Researcher: The target is a polyketide cyclase from an unclassified Pseudactinotalea.

Its sequence is: MAGESRVFHFVSTWVAPAPAEAVWRVLAEVEAWPDWWSGIESVRSSAPSTDAEPQAAQVVVRSPLGYRLRFTLELTRSEPPRRSTFGVRGQLRGSGFWAADPADSAAASDATDGAPVTRMRIGWCVVSDRRLVRLLAPLARWAHGRIMAAGSAGLARRLREQPPAGLSR

The starting minibinder is: PPPGNPLSDEFLDNLFVEDIEEFEDRLAAAFEQLKREGKLSRFFNRLREKIGGIMDVSVISALERIFQ

Folding the sequences together gives this model.
């Protein structure tokens, strides 16, 4: 009864050691995700129409076990540097969001606290096939957790290697 | 044709190279064969040996309970 799951709802919280604008720039460079995000095997963006986020990104995720998931992220709304929403199509279908709090952590702390941090949430609501739903649910939950933890750690490391010195006023 | 030997290194190495849908089909076929042959416990022990350093053993055990 309660064991039939058709929709996965995931929310992850990341804390990054940088202001929201710097975090946004790293995340908007989607083709660079494989350089810092263990588990993202490749990203190909569509022909970009702006200087900001690409309209679509074809993503290949390689699970920690090795099998691949292939899907496309399609930007549906962008509010830089605070949030984006996107659709997901392909081997995962659904929607997701990314939301950062760019001003409160830095401005409220003032210079006395030192370096700014950004807290962000990344949510996914996706549908998978039901062929082996019970078999795959524990695996899917584990794999998602591993990939999102890798993203959080990788982003923090990327930002420490590339401090945003040029963004001082 | 039959799925071959799901306990072999060849099967396990190729199991995780596929897309999710193909991985799912291969896993399902392997489970059916191994259950008929009474070898499910051996398969899950092989999984623990092969990927137990990567995947939490509790996840492997949850999968095993599903197919008992």
């Amino acid at each position: 009864m309660a064991g039939e799951s058709r929709v996965f709802h995931f929310v992850s919280t990341w804390v990054a050691p940088a202001p929201a604008e710097a975090v946004w720039r790293v995340l908007a460079e989607v083709e660079a995700w494989p350089d810092w995000w263990s588990g993202i095997e490749s990203v190909r963006s569509s022909a970009p129409s702006t200087d900001a986020e690409p309209q679509a990104a074809q993503v290949v995720v390689r699970s920690p076990l090795g099998y691949r998931l292939r899907f496309t992220l399609e930007l549906t709304r962008s509010e830089p540097p605070r949030r984006s929403t996107f659709g997901v199509r392909g081997q995962l279908r659904g929607s997701g969001f990314w939301a950062a709090d760019p001003a409160d952590s830095a401005a409220a702390s003032d210079a006395t606290d030192g370096a700014p941090v950004t807290r962000m949430r990344i949510g996914w609501c996706v549908v998978s096939d039901r062929r082996l739903v019970r078999l795959l649910a524990p695996l899917a939950r584990w794999a998602h957790g591993r990939i999102m933890a890798a993203g959080s750690a990788g982003l923090a490391r990327r930002l420490r290697e590339q401090p945003p010195a040029g963004l001082s006023r | 044709p039959p799925p071959g030997n799901p306990l072999s290194d060849e099967f396990l190495d190729n199991l995780f190279v596929e897309d999710i849908e193909e991985f799912e089909d291969r896993l399902a076929a392997a489970f059916e064969q191994l259950k008929r042959e009474g070898k499910l416990s051996r398969f899950f022990n092989r999984l623990r040996e092969k990927i137990g350093g990567i995947m939490d053993v509790s996840v492997i055990s949850a999968l095993e309970r599903i197919f008992q």

Modeller: Every structure and outcome here is computed, with nothing measured in a lab.

Researcher: Is complex formation favoured or disfavoured by tyrosine in place of the binder's Leu63?

Modeller: Disfavoured, in the prediction, so the starting design remains our baseline, the best design so far. Leu63, in helix 4, only grazes the target's Leu135. With tyrosine, the binder cannot be placed reliably on the target. A rigid ring with a polar tip may fit poorly here, but there are no new contacts to confirm that.

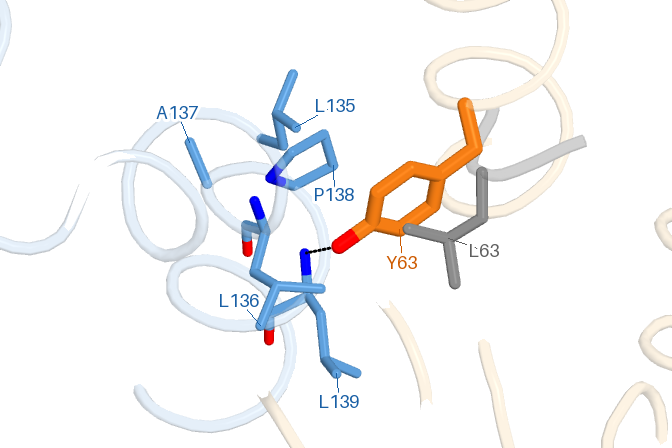
Tyrosine in place of Leu63 near target Leu135, Pro138 and Leu139, with the old side chain gray, the new one orange and target residues blue. Each close-up shows one of several predicted models, with close polar atoms joined by dashes; the text follows the consensus of the predictions, so the two can differ.

Researcher: What would you expect from isoleucine in place of Phe16, together with tyrosine in place of Ala28?

Modeller: Expect weaker binding, likely, so neither edit is kept. In the baseline, the binder's loop residue Phe16 rests against target Leu65 and forms a backbone hydrogen bond with target Tyr67. Ala28, in helix 2, sits against target Leu132. The variant has no dependable bound structure, so either losing the ring at 16 or adding bulk at 28 could be responsible.

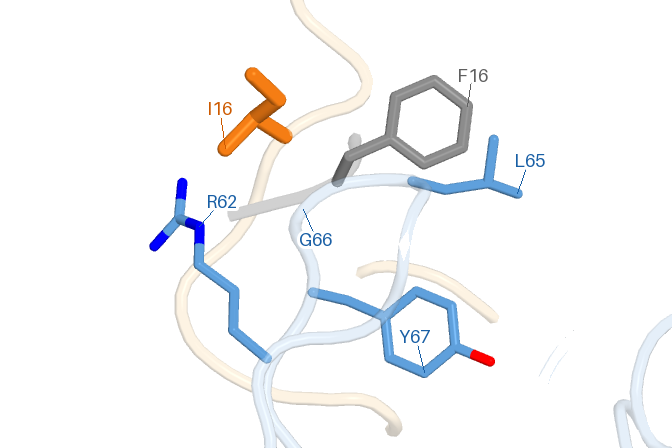
Isoleucine in place of Phe16, beside target Arg62, Leu65, Gly66 and Tyr67.

Researcher: How does methionine in place of Phe16, on its own, affect binding strength?

Modeller: Predicted binding strength decreases sharply, and Phe16 stays. The binder's position becomes too uncertain to say what happens to the contacts with target Leu65 and Tyr67. Methionine is hydrophobic too, so I infer that the flat, rigid shape of phenylalanine matters here.

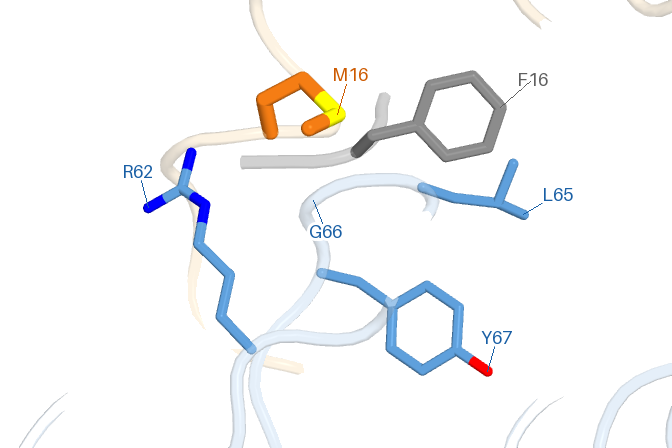
Methionine in place of Phe16, laid onto the baseline's pose beside target Arg62, Leu65, Gly66 and Tyr67.

Researcher: Is the variant with glycine in place of Glu18 predicted to bind more strongly?

Modeller: Yes, it is predicted to bind much more strongly and becomes the baseline. Both residues make the same backbone hydrogen bond with target Arg68, while the binder's Asp19 loses its salt bridge to target Arg70. The contacts therefore don't explain the gain. Glycine allows backbone angles that other residues resist, which may let this loop settle against the target's strand with less strain.

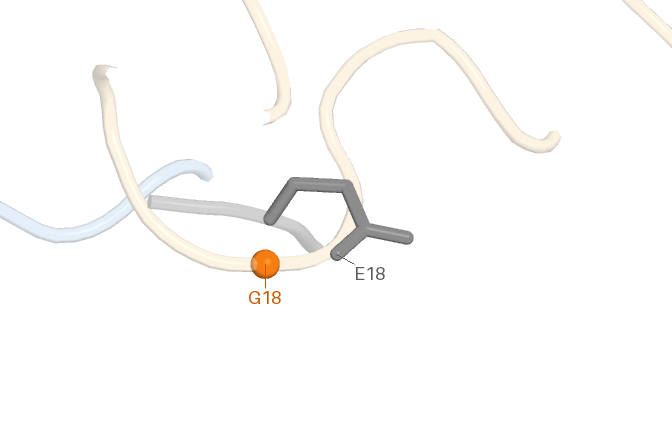
Glycine in place of Glu18, with no target residue close enough to be drawn.

Researcher: Is the complex favoured or disfavoured by leucine in place of Phe31, glutamate in place of Ala62 and methionine in place of Leu63?

Modeller: Favoured, as modelled, and all three carry forward. In helix 4, Glu62 keeps alanine's contact with target Pro138 and adds a salt bridge to target Arg141. Leu63 lies against target Pro138 and Leu139 in the baseline, whereas the more flexible Met63 meets Leu135 and Pro138. In helix 2, Phe31 has no consistent contact, and Leu31 just brushes target Leu135. Charge pairing and adjusted packing could both help, but their effects aren't separated.

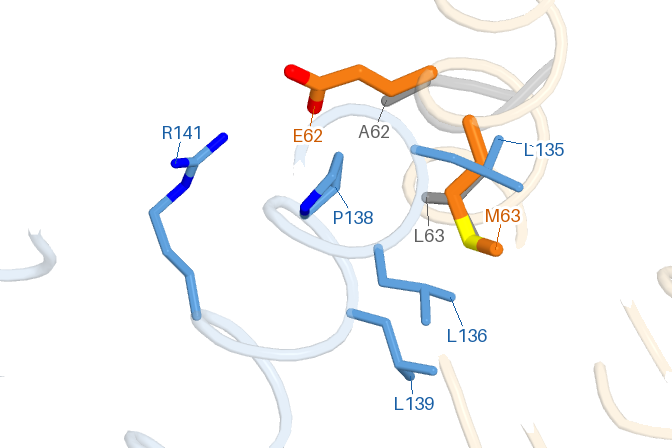
Methionine in place of Leu63 and glutamate in place of Ala62, near target Leu135, Pro138, Leu139 and Arg141.

Researcher: What would you expect with aspartate in place of Glu21 and proline in place of Asp56?

Modeller: Expect stronger binding, probably, and this becomes the baseline. Glu21, in helix 2, hardly reaches target Gln91 and Arg130, while the shorter Asp21 hydrogen-bonds to the first and forms a salt bridge with the second. Pro56 gives a previously unengaged loop position a nonpolar contact with target Trp142.

Elsewhere, binder Ile20 gains contact with target Arg130, and binder Glu24 trades contact with target Leu136 for hydrogen bonds to the backbone of Arg131 and Leu132. Binder Ile54 lets go of target Trp142 and Arg146. Either edit could drive the net gain.

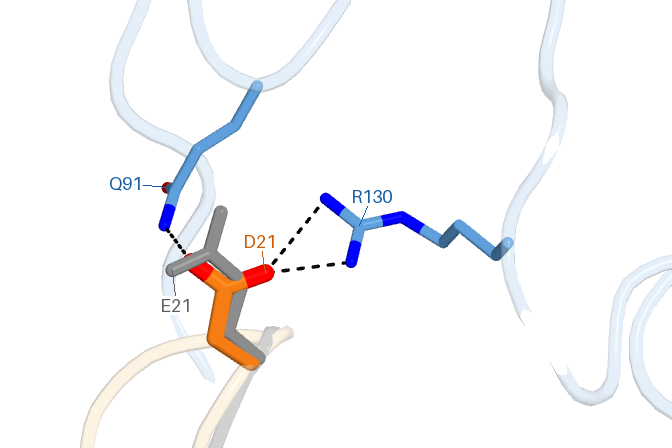
Aspartate in place of Glu21, beside target Gln91 and Arg130.

Researcher: What is the impact of valine in place of Met55?

Modeller: Predicted binding strength is essentially unaffected, so the baseline keeps Met55. From this loop, both side chains reach target Leu65, Leu139 and Trp142. A smaller hydrophobic residue seems sufficient for that nonpolar patch.

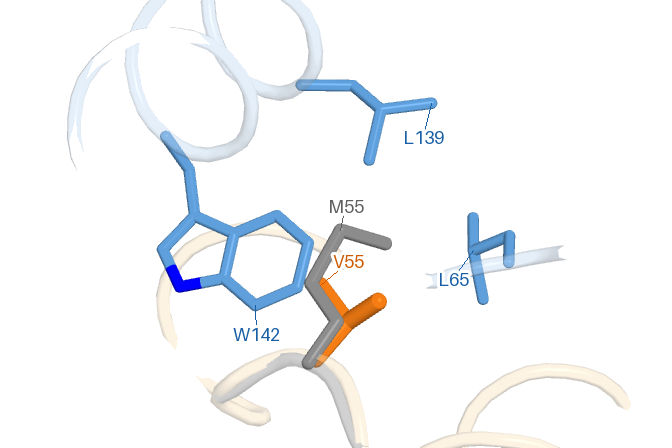
Valine in place of Met55, among target Leu65, Leu139 and Trp142.

Researcher: Is stronger binding predicted with leucine in place of Phe16, alanine in place of Leu31 and isoleucine in place of Glu62?

Modeller: No, predicted binding is far weaker, and none is kept. Leu16 retains the contacts with target Leu65 and Tyr67, though without a ring. Ala31 loses the light touch on target Leu132 and Leu135. Ile62 still meets target Pro138 but cannot pair with Arg141. Other contacts shift both ways: binder Phe23 leaves target Leu136, for instance, while binder Ile54 regains target Trp142 and Arg146. Given the methionine result at 16, the missing ring is a plausible contributor, but it isn't isolated.

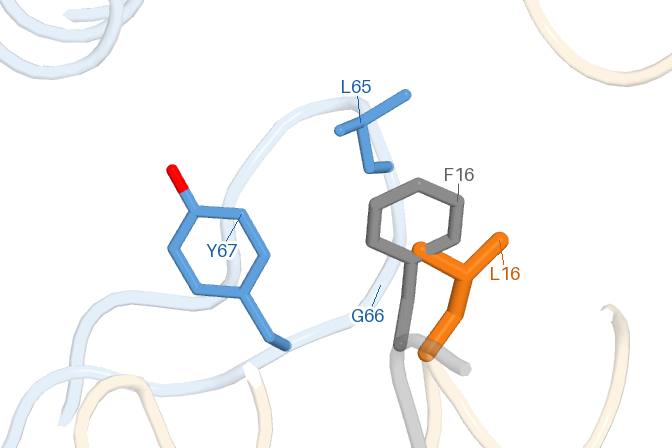
Leucine in place of Phe16, beside target Leu65, Gly66 and Tyr67.

Researcher: Does methionine in place of Ile66 favour or disfavour the complex?

Modeller: Neither; predicted formation is about the same, and Ile66 stays. Either residue in helix 4 lies against target Arg134 and Pro138, suggesting some freedom in hydrophobic shape. Binder Glu24 gains target Leu136, while binder Leu27 loses target Leu135 and binder Glu62 loses its salt bridge, with no evident net cost.

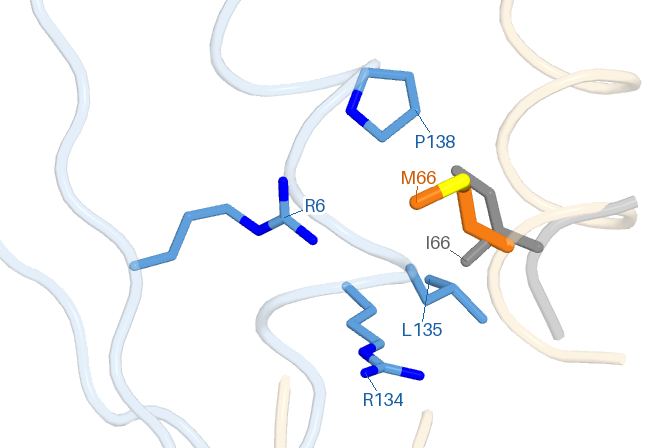
Methionine in place of Ile66, near target Arg6, Arg134, Leu135 and Pro138.

Researcher: What would you expect from valine in place of Ile20?

Modeller: Expect roughly unchanged binding, so the baseline stands. At the start of helix 2, Val20 keeps isoleucine's contacts with target Tyr67, Leu69, Gln91 and Arg130, plus the backbone hydrogen bond to Arg68. Binder Glu24 also picks up target Leu136. Valine branches the same way, and the extra carbon appears dispensable.

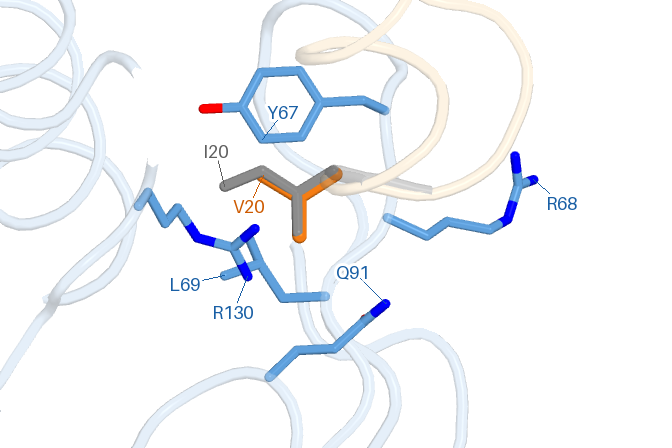
Valine in place of Ile20, among target Tyr67, Arg68, Leu69, Gln91 and Arg130.

Researcher: How does glutamine in place of Glu62 affect binding strength?

Modeller: Computed binding strength hardly moves, and Glu62 stays. Glutamine has a similar shape without the charge, so it still covers target Pro138 but loses the salt bridge to Arg141. That suggests the bridge contributes little, and cautions against crediting it for the gain when Glu62 arrives with Leu31 and Met63.

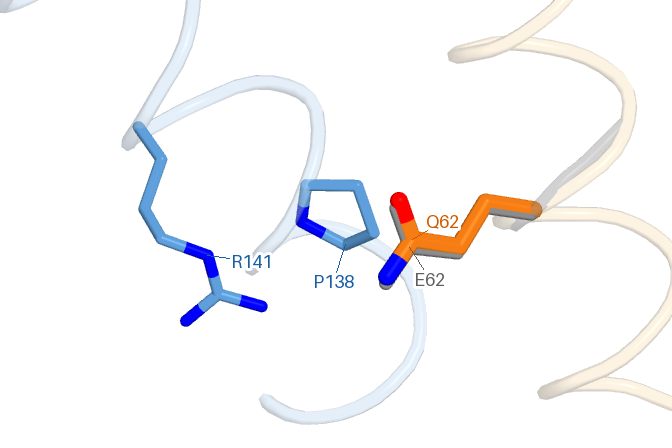
Glutamine in place of Glu62, beside target Pro138 and Arg141.

Researcher: Is the variant with threonine in place of Ile54 predicted to bind more strongly?

Modeller: No, its predicted binding is comparable, and it isn't adopted. Ile54, at the end of helix 3, touches target Pro64 and Leu65, while the smaller, more polar threonine keeps only Leu65. The Pro64 contact seems to matter little.

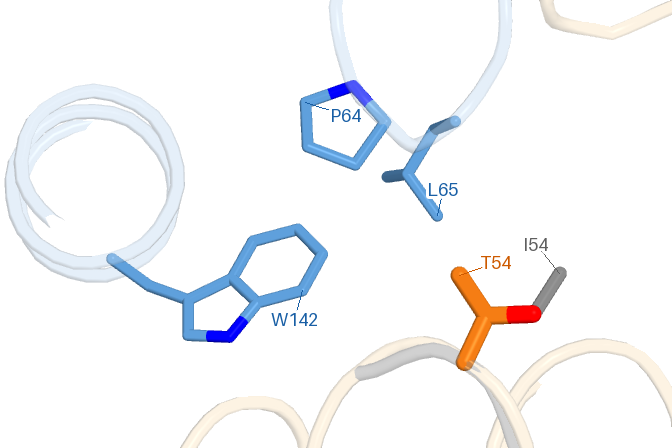
Threonine in place of Ile54, near target Pro64, Leu65 and Trp142.

Researcher: Is complex formation favoured or disfavoured by tyrosine in place of Ile51, valine in place of Met55 and tyrosine in place of Phe67?

Modeller: Neither, according to the prediction, so the baseline holds. Each new residue keeps the old one's target partners: Leu65 for Tyr51 in helix 3, Leu135 for Tyr67 in helix 4, and Leu65, Leu139 and Trp142 for Val55. Binder Phe16 also gains packing against the target's own Tyr67. These positions seem to accept other side chains that offer nonpolar surface, although opposing effects could be cancelling.

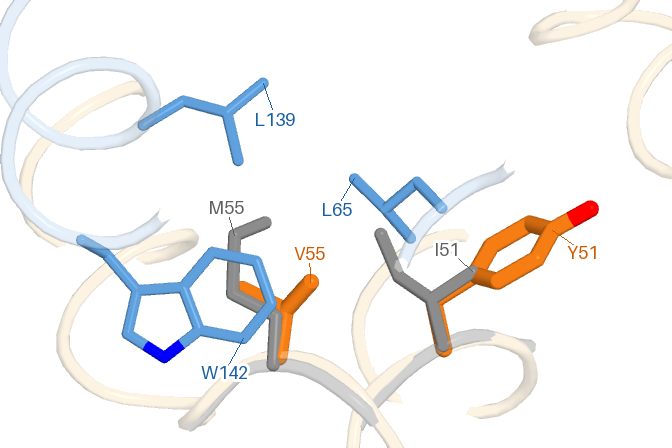
Valine in place of Met55 and tyrosine in place of Ile51, near target Leu65, Leu139 and Trp142.

Researcher: What would you expect with glycine in place of Phe16 and phenylalanine in place of Leu31?

Modeller: Expect weaker binding, likely; both edits are dropped. Gly16 preserves the backbone hydrogen bond with target Tyr67 but has no side chain to cover Leu65. Binder Phe23 gains that leucine and loses target Leu136. Phe31 sits more fully against target Leu132 and Leu135 than Leu31 does, yet binder Leu27 loses both. The cost may come from the missing ring at 16, the reshuffling along helix 2, or both.

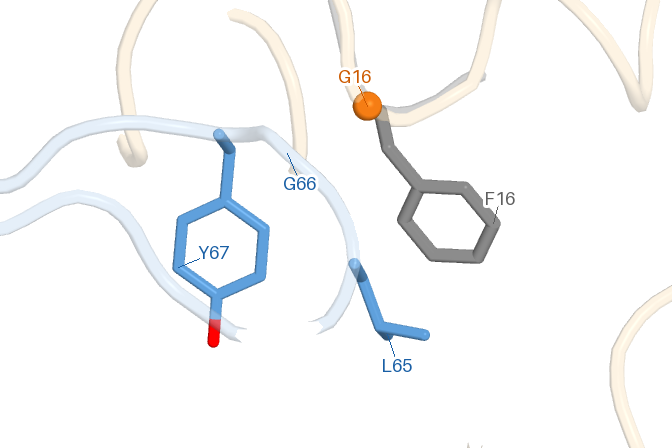
Glycine in place of Phe16, beside target Leu65, Gly66 and Tyr67.

Researcher: What is the impact of valine in place of Asp21 with aspartate in place of Glu32?

Modeller: Modelled binding strength is about the same, and the baseline is retained. Val21 gives up the hydrogen bond to target Gln91 and the salt bridge to Arg130, merely skimming both. Further along helix 2, Asp32 maintains glutamate's salt bridge with target Arg131. Binder Glu24 loses its hold on target Arg131 and Leu132 but gains Leu136. The polar contacts that appear with Asp21 therefore look dispensable, at least in this combination.

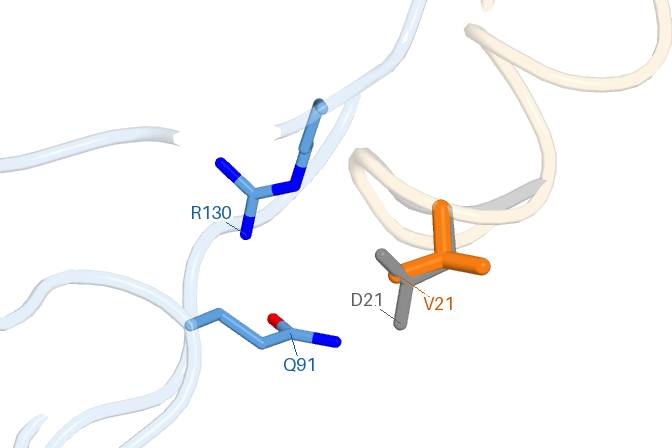
Valine in place of Asp21, beside target Gln91 and Arg130.

Researcher: Is stronger binding predicted with glutamate in place of Ile20, isoleucine in place of Phe23 and isoleucine in place of Met55?

Modeller: No, much weaker binding is predicted, so none carries forward. Glu20 forms a salt bridge with target Arg130 but loses Tyr67, Leu69, Gln91 and the backbone bond to Arg68. Ile23, in helix 2, keeps target Tyr67 but no longer reaches Leu136 and Leu139. Ile55 preserves methionine's contacts. Binder Asp19 and Leu27 also lose packing. I suspect positions 20 and 23, since a new charge pair may be poor compensation for lost hydrophobic contact, but neither is changed alone here.

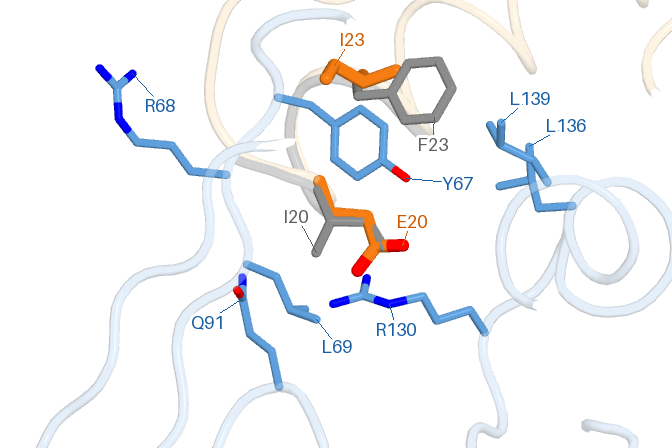
Glutamate in place of Ile20 and isoleucine in place of Phe23, near target Tyr67, Leu69, Gln91, Arg130, Leu136 and Leu139.

Researcher: Does tryptophan in place of Phe44 favour or disfavour the complex?

Modeller: Neither; computed formation is roughly unaffected, and Phe44 stays. From helix 3, either ring only brushes target Leu135, so the larger one seems to add little useful surface. Elsewhere, binder Phe16 gains target Gly66 and binder Leu27 loses target Leu135.

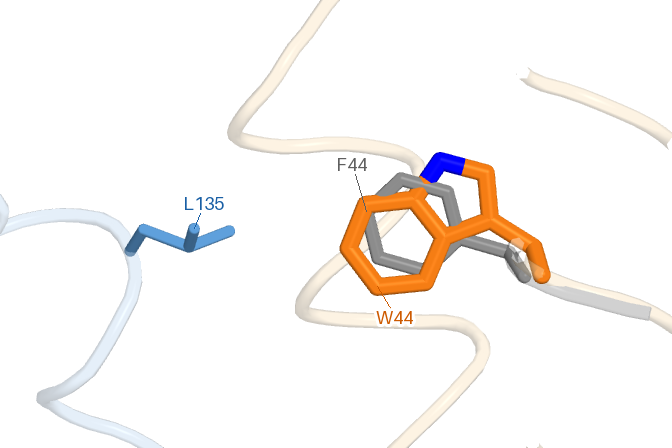
Tryptophan in place of Phe44, near target Leu135.

Researcher: What would you expect from leucine in place of Phe23 and arginine in place of Met55?

Modeller: Expect far weaker binding, likely, leaving the baseline as it is. Leu23 holds target Tyr67 but loses Leu136 and Leu139, just as isoleucine does. Arg55 abandons target Leu65 and Leu139 and only grazes Trp142. Added contacts from binder Phe16, Glu24 and Val59 don't make up the difference. Shorter reach at 23 and a charge facing a nonpolar patch at 55 are both plausible causes.

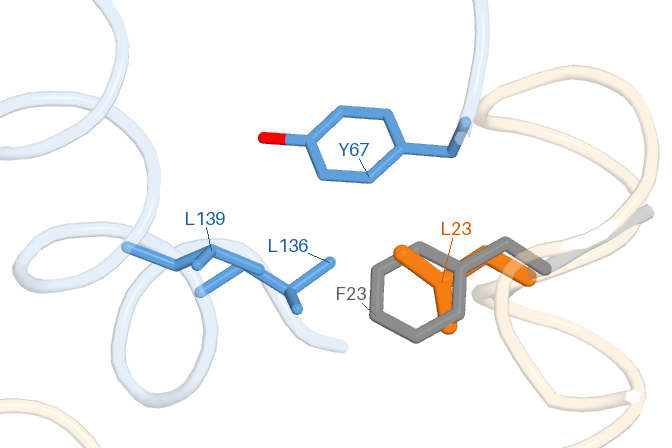
Leucine in place of Phe23, near target Tyr67, Leu136 and Leu139.

Researcher: Which design ranks best overall?

Modeller: The baseline carrying Gly18, Asp21, Leu31, Pro56, Glu62 and Met63. It is predicted to bind far better than the start, with a confidently modelled interface.

Its sequence is: PPPGNPLSDEFLDNLFVGDIDEFEDRLAAALEQLKREGKLSRFFNRLREKIGGIMPVSVISEMERIFQ

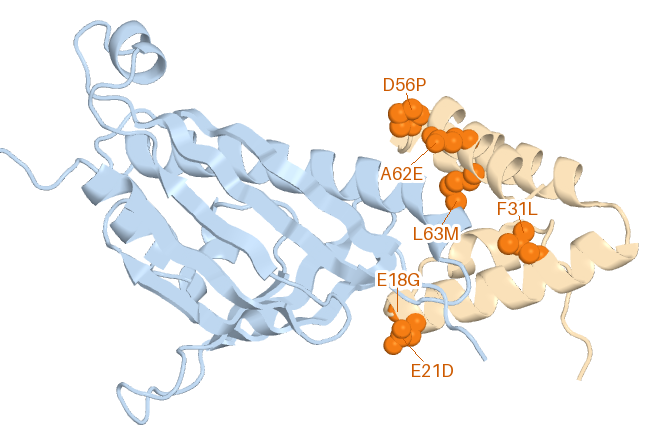
The whole final complex, with the target pale blue, the binder pale orange and side chains that differ from the start as orange spheres.

Researcher: What does this target want from a binder?

Modeller: The predictions favour a binder that pairs its backbone with the target's strand at Tyr67 and Arg68, while covering the nonpolar surface formed by target Leu65, Leu132, Leu135, Leu136, Pro138, Leu139 and Trp142.

On the binder, the clearest preferences are phenylalanine at 16 and glycine at 18, each supported by a single edit. The predictions also favour a branched hydrophobic residue at 20, phenylalanine at 23 to span the target's strand and helix, and methionine or valine at 55, though the losses at those positions come from combined edits. Leu27, Ala28, Pro56, Val59, Met63, Ile66 and Phe67 extend the nonpolar cover.

Binder positions 21, 32, 44, 51, 54, 62, 66 and 67 each tolerate an alternative, and the salt bridges from 21 and 62 appear optional. The predictions argue against removing the ring at 16 or putting tyrosine at 63 and, with less certainty about the individual edits, against shrinking 23 or placing a charge at 20 or 55.